# Mutating a nanobody against an InsH transposase domain protein

How can a binder satisfy the backbone of an exposed strand, cover the nonpolar side chains beside it and accommodate nearby acidic groups, all at once? That is the problem posed by this site on a transposase InsH N-terminal domain-containing protein from Sphingomonadaceae. All structures and mutation effects here come from computation, not from experiment.

Target sequence: MEPLYFVMAIMGCGDAGAVCEQARVEPIRYRTALECQAAMPEALARNSDLSFPEITGACQQQGMRMAKAKTRPRG

Starting nanobody: EVQLVESGGGLVQAGGSLRLFCAASGFTVSDDYMAWLRQAPGKRREWVATIAPSGSTYYADSVKDRFTISRDNAKNTVSLQMNSLKPEDTAIYFCARIFPPPGTGGLSWYLYWGQGTQVTVSS

Here is the predicted structure of the unmutated complex.
């Protein structure tokens, strides 16, 4: 079991109201939500090459103590 | 309604200068990270420059020391001063907004861009 950490998922979204899908996951593991959030502007700029009408980034918690494993909402 | 409208593009000789403008509406440019992106013919879009809410600026290596991003909070505009232009700077230039929507706790961020303005640098 790994310690808790965050990864940044880069999502591409379709036309108005279309479902977003995970297009990339940044390779860096962040120890805290704050570190992940601070990296977001650069990461979105770096991933502006994606061919989607809209691009979003989301900080997603990974790793766990046992109680977290009930869901897989990672995109 | 949020809008980003770019202007100031045109044809310029290598070594010349242009200044691009981005008029923003529906939000305050000083609250968000604002950026310029570009897309050359047949190539993927790439990041050019960013200005943070704090006023700190960041540049891609390919444009550093030649381009300057700035903003005018009174007019709610962002500008890109481009000096020493090279043919490889030829591209459509897009103004972009990078921000966390309210209610996400900063865990989700969005990137939007406008329609773009064409810059053509001739040899």
């Amino acid at each position: 079991m790994e310690p808790l950490y965050f990864v940044m998922a880069i999502m591409g979204c379709g036309d108005a109201g279309a479902v977003c899908e995970q297009a990339r996951v940044e390779p860096i593991r962040y120890r805290t939500a704050l570190e992940c959030q601070a990296a977001m502007p650069e990461a979105l700029a770096r991933n502006s090459d994606l061919s989607f009408p809209e691009i979003t980034g989301a900080c997603q918690q990974q790793g766990m103590r046992m109680a977290k494993a009930k869901t897989r909402p990672r995109g | 309604e949020v809008q980003l409208v770019e202007s100031g593009g045109g044809l310029v000789q290598a070594g010349g200068s242009l200044r691009l403008f981005c008029a923003a509406s529906g939000f305050t440019v000083s609250d968000d990270y604002m950026a310029w992106l570009r897309q050359a013919p047949g190539k993927r879009r790439e990041w050019v420059a960013t200005i943070a809410p704090s006023g700190s600026t960041y540049y891609a290596d390919s444009v550093k020391d030649r381009f300057t991003i700035s903003r005018d909070n009174a007019k709610n505009t962002v500008s890109l001063q481009m000096n020493s232009l090279k043919p490889e700077d030829t591209a459509i230039y897009f103004c972009a907004r990078i921000f966390p929507p309210p209610g996400t706790g900063g865990l989700s961020w969005y990137l939007y861009w406008g329609q773009g303005t064409q810059v053509t640098v001739s040899s």

Numbering is sequential along each chain, without an antibody scheme. In the starting model, the nanobody's CDR3 loop runs along a target strand, with Leu107, Trp109 and Leu111 forming backbone hydrogen bonds to target Cys59, Gly57 and Ile55. Their side chains meet the neighboring target helix. Each mutant is built on and compared with the incumbent, the best design so far.

## Mutant 1: L107I, Y110L

The CDR3 pair L107I and Y110L is predicted to be harmless but no improvement. Ile107 keeps the backbone bond to target Cys59 but loses leucine's packing against Gln37, while position 110 trades contact with target Thr56 for Glu54. Binder Arg44 and Gly105 each lose a hydrogen bond as well. The starting design remains the incumbent.

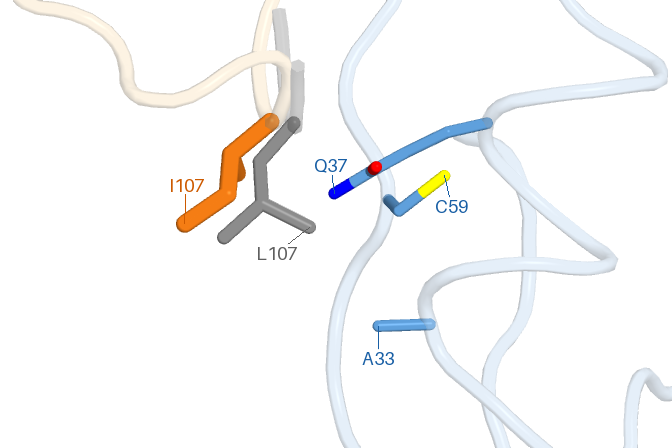
L107I near target Ala33, Gln37 and Cys59, with the old side chain gray, the new one orange and target residues blue. Dashes in these pictures mark polar contacts in a single prediction; only those that persist from model to model count as bonds in the text.

## Mutant 2: W109I, L111V, Y112R

With W109I, L111V and Y112R in CDR3, the nanobody underperforms in silico. In the incumbent, Trp109 covers target Met40 and Pro41, Leu111 meets target Leu44, Ser48 and Ile55, and Tyr112 lies against target Glu54. The mutant cannot be placed reliably and is dropped. Shrinking two nonpolar side chains may leave the helix poorly covered.

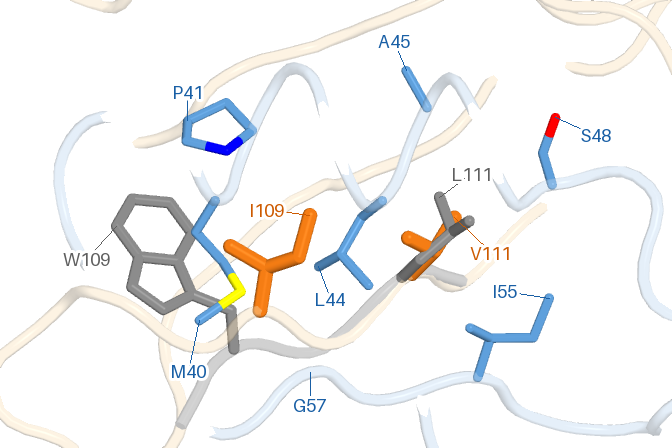
W109I and L111V laid onto the incumbent's pose, near target Met40, Pro41, Leu44 and Ile55.

## Mutant 3: Y110N, L111F

Together, Y110N and L111F are expected to enhance affinity. Asn110 forms a hydrogen bond to target Thr56, where tyrosine simply packs. Phe111 retains leucine's contacts and its backbone bond, and also reaches target Ala45. A polar partner for the threonine and fuller coverage of the helix could each contribute. Both mutations enter the incumbent.

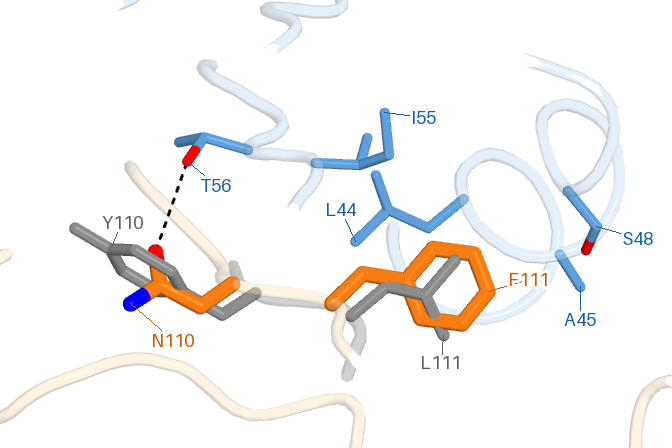
L111F and Y110N with target Leu44, Ala45, Ser48, Ile55 and Thr56.

## Mutant 4: G106Q, W109V

Combining G106Q and W109V in CDR3 is predicted to be very harmful. Incumbent Gly106 only grazes target Gln37, whereas Trp109 spreads over target Met40 and Pro41. No dependable model of the new complex emerges. Valine cannot cover the area of an indole ring, which is a plausible cause, although the glutamine may share the blame. Neither is kept.

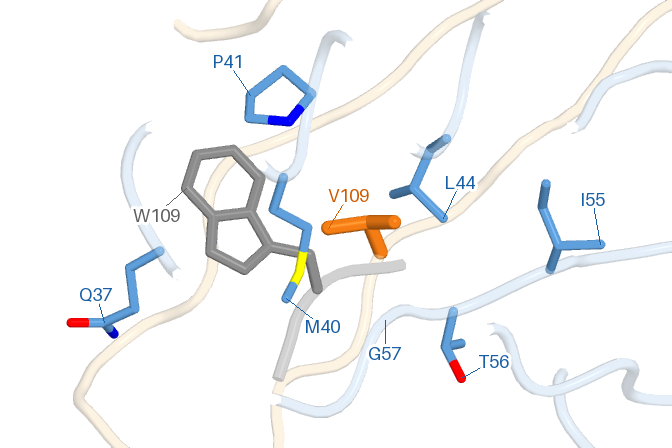
W109V among target residues including Met40, Pro41 and Gly57.

## Mutant 5: L107Y, F111G

The mutant carrying L107Y and F111G underperforms badly in silico and is set aside. Its binding geometry is uncertain. Glycine removes the side chain that touches target Leu44, Ala45, Ser48 and Ile55, and may loosen the paired backbone. Tyrosine may also fit less easily than leucine beside target Gln37.

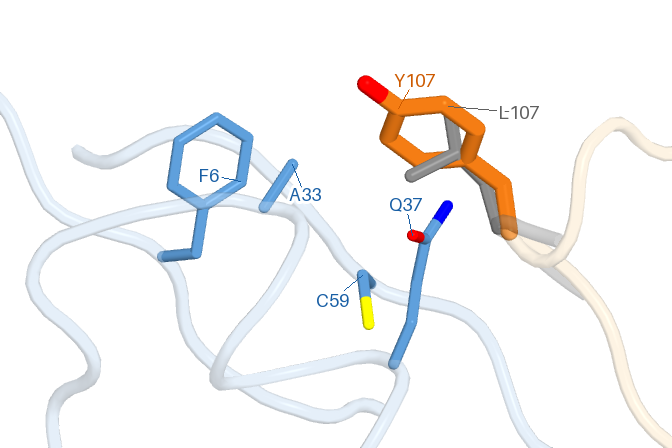
L107Y with target Phe6, Ala33, Gln37 and Cys59.

## Mutant 6: Y33W, N110P

Y33W in CDR1 and N110P in CDR3 are expected to reduce affinity sharply. The incumbent's Tyr33 rests on target Pro41 and its Asn110 bonds to target Thr56, but the mutant's contacts cannot be assigned. Proline restricts the backbone, so placing it between two strand-pairing residues could distort their alignment. The incumbent stands.

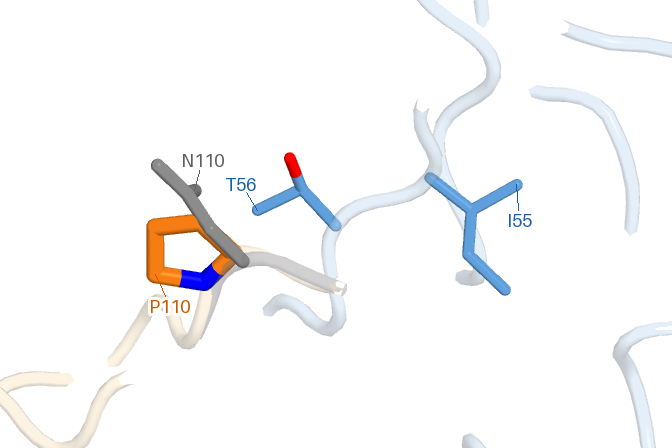
N110P beside target Ile55 and Thr56.

## Mutant 7: G106Y, S108I, N110K

The CDR3 triple G106Y, S108I and N110K outperforms the incumbent in silico. Tyr106 now packs against target Gln37 and Ile108 against target Ala58, where glycine and serine make only glancing contact. Lys110 exchanges the hydrogen bond to target Thr56 for a salt bridge with Glu54. Added packing and complementary charge both offer explanations, and all three mutations carry forward.

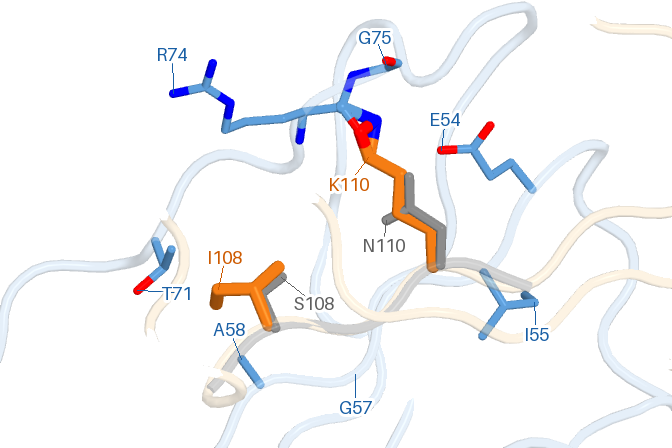
N110K and S108I with target residues including Glu54, Ile55, Gly57 and Ala58.

## Mutant 8: I108R, Y112G

A large loss of affinity is expected from I108R with Y112G. Arg108 gives up the packing against target Ala58 and merely brushes Thr56 and Gly57. Gly112 has no lasting contact, whereas tyrosine lies against target Glu54. Losing two packing contacts with little in return probably explains the drop, and the mutant is discarded.

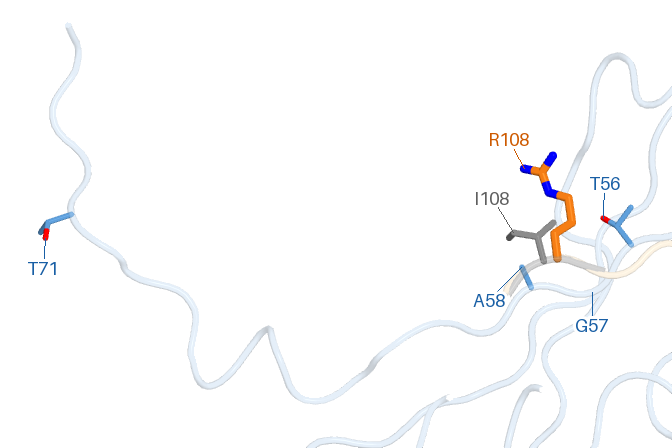
I108R near target Thr56, Gly57, Ala58 and Thr71.

## Mutant 9: Y33R, I108F

Y33R and I108F together are predicted to be strongly harmful. The complex is too uncertain to inspect, so the reasoning rests on the incumbent, which stays. Arginine puts a charge where an aromatic ring meets target Pro41, and phenylalanine may be the wrong shape for isoleucine's place against target Ala58.

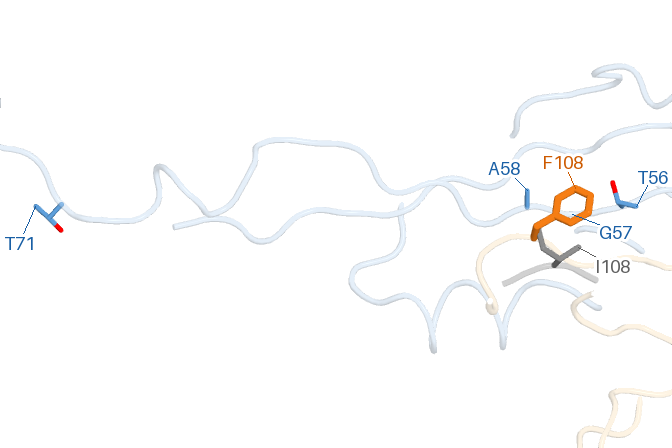
I108F near target Thr56, Gly57, Ala58 and Thr71.

## Mutant 10: G105L, I108V

With G105L and I108V in CDR3, the design underperforms by a wide margin in silico. Incumbent Gly105 forms a backbone hydrogen bond to target Gln37, and a bulky leucine could disturb the loop shape that permits it. Valine also offers less surface to target Ala58. With no trustworthy pose, both ideas remain conjecture. Neither mutation is retained.

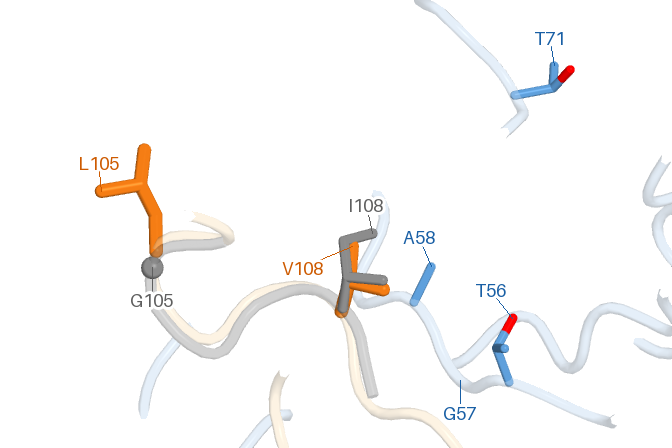
I108V and G105L, shown with target Thr56, Gly57, Ala58 and Thr71.

## Mutant 11: Y33K, L107Q

Pairing Y33K with L107Q is expected to reduce affinity greatly. Both mutations put flexible, polar side chains at packing positions, one facing target Pro41 and the other target Gln37. The loss of nonpolar surface may be responsible, though the mutant has no convincing binding mode to confirm it. The incumbent is unchanged.

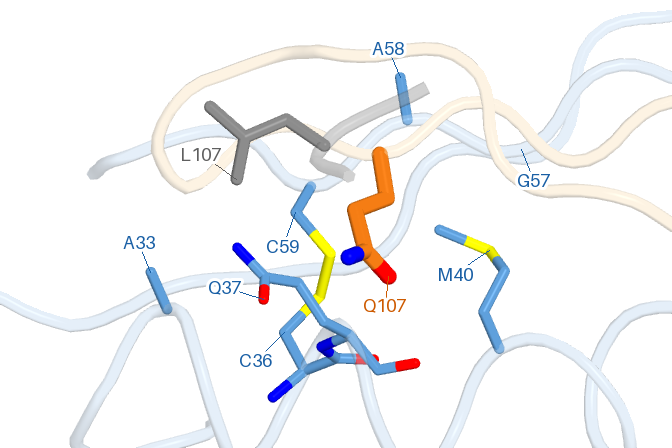
L107Q laid onto the incumbent's pose, near target Ala33, Cys36, Gln37 and Cys59.

## Mutant 12: Y106G, F111M

Y106G and F111M are jointly predicted to be helpful. Restoring Gly106 leaves only a light touch on target Gln37. Met111 holds the packing with target Leu44, Ala45 and Ile55 and the backbone bond to Ile55, but loses Ser48. These thinner contacts do not explain the gain; perhaps flexible methionine settles more comfortably, or glycine relaxes the loop. This mutant becomes the incumbent.

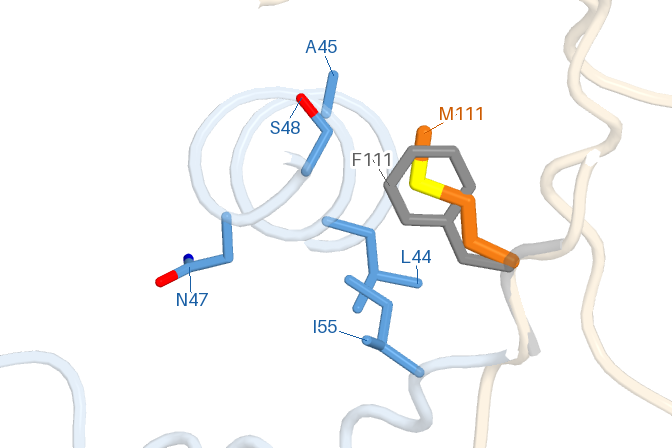
F111M with target Leu44, Ala45, Asn47, Ser48 and Ile55.

## Mutant 13: K110E, M111R

Affinity is expected to fall steeply with K110E and M111R. The mutant cannot be positioned with confidence, but the chemistry suggests two problems. Glu110 replaces the salt bridge to target Glu54 with a like charge, and Arg111 brings a charged group to the nonpolar patch around target Leu44 and Ile55. Both are rejected.

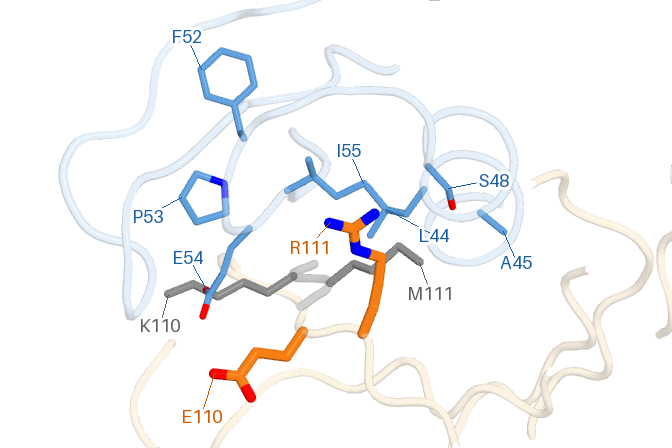
M111R and K110E with target residues including Leu44, Ala45, Glu54 and Ile55.

## Mutant 14: T104G, G105S

The CDR3 mutations T104G and G105S leave performance about level in silico. Position 104 has no persistent target contact as either threonine or glycine. Ser105 loses the backbone hydrogen bond to target Gln37 and only skims that residue, which suggests the bond is dispensable. The incumbent keeps its place.

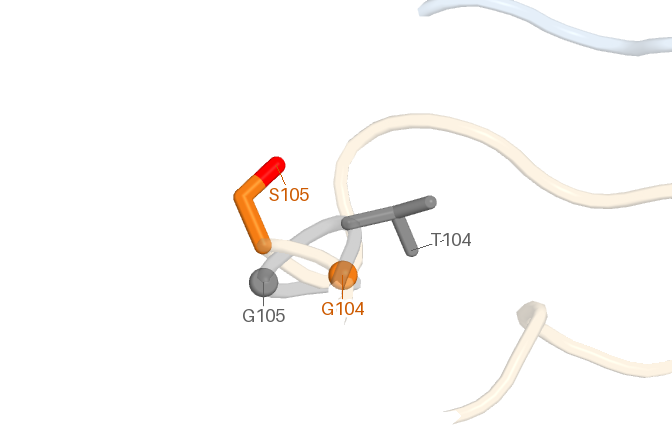
G105S and T104G, with no target residue close enough to be drawn.

## Mutant 15: Y33V, I98V

Y33V in CDR1 plus I98V in CDR3 is predicted to be very harmful. Val33 still touches target Pro41, and Val98 still touches target Pro41 and Leu44, so the contact partners do not account for the result. The smaller side chains may fill the space against the helix less snugly. Neither carries forward.

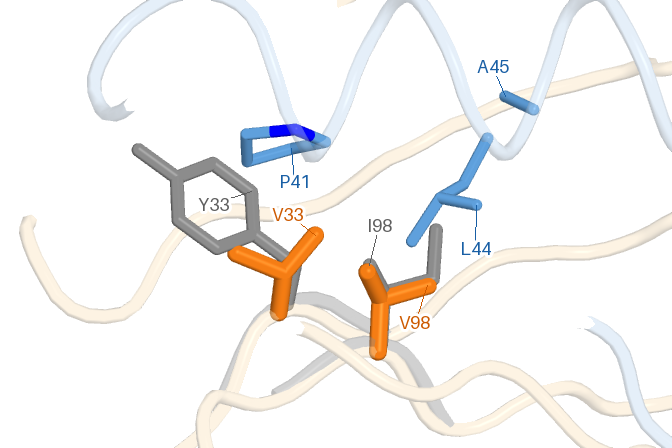
I98V and Y33V with target Pro41, Leu44 and Ala45.

## Mutant 16: Y33W, Y112K

Y33W with Y112K is predicted to be harmless, without displacing the incumbent. Trp33 preserves aromatic packing on target Pro41. Lys112 still lies against target Glu54 and adds a salt bridge, perhaps of little value because binder Lys110 already pairs with that acid. Tryptophan's acceptance here points to proline as the likelier problem in mutant 6.

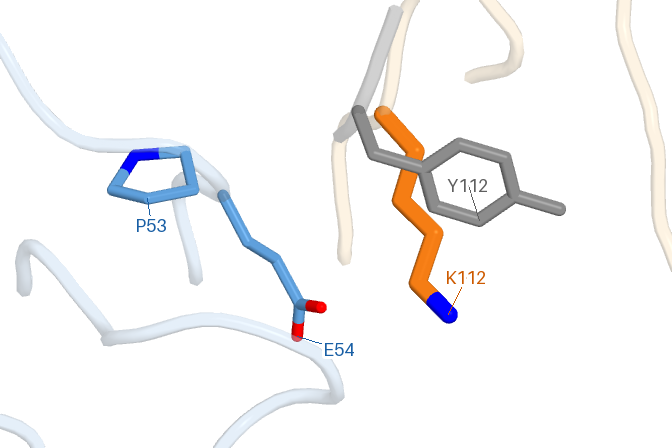
Y112K beside target Pro53 and Glu54.

## The resulting design

The best design overall is mutant 12, which differs from the start by S108I, Y110K and L111M. It far outperforms the starting nanobody in silico, although its interface is predicted with only moderate confidence.

Final sequence: EVQLVESGGGLVQAGGSLRLFCAASGFTVSDDYMAWLRQAPGKRREWVATIAPSGSTYYADSVKDRFTISRDNAKNTVSLQMNSLKPEDTAIYFCARIFPPPGTGGLIWKMYWGQGTQVTVSS

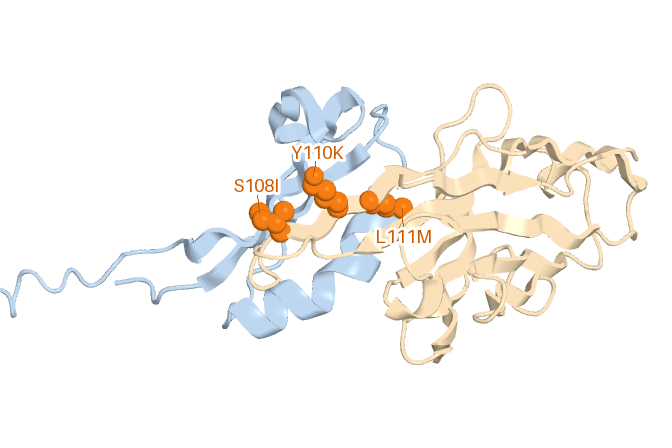
The whole final complex, with the target pale blue, the binder pale orange and side chains that differ from the start as orange spheres.

## What this target wants from a binder

The predictions favor a CDR3 whose backbone pairs with target Cys59, Gly57 and Ile55 while presenting nonpolar side chains to the helix. That means leucine or isoleucine at binder position 107, tryptophan at 109 and a sizable hydrophobic residue such as methionine at 111. Between these, the favored design sets Ile108 against target Ala58 and Lys110 opposite target Glu54.

Around this core, the models prefer an aromatic residue at binder position 33 together with Ile98 over target Pro41, and accept tyrosine or lysine at 112. The framework contributes too, though it is never varied: binder Arg44 forms a salt bridge with target Asp49, Arg45 bonds to the target backbone, and Leu37, Trp47 and Trp113 add packing. Small residues suffice at binder positions 104 to 106.

The combinations to avoid are those that shrink Trp109, strip or charge position 111, put proline or an acid at 110, or remove the ring at 33. Mutants with tyrosine or glutamine at 107, leucine at 105, or a replacement for Ile108 also fare poorly. Because every mutant changes several positions, each single-residue preference is an inference from the predictions.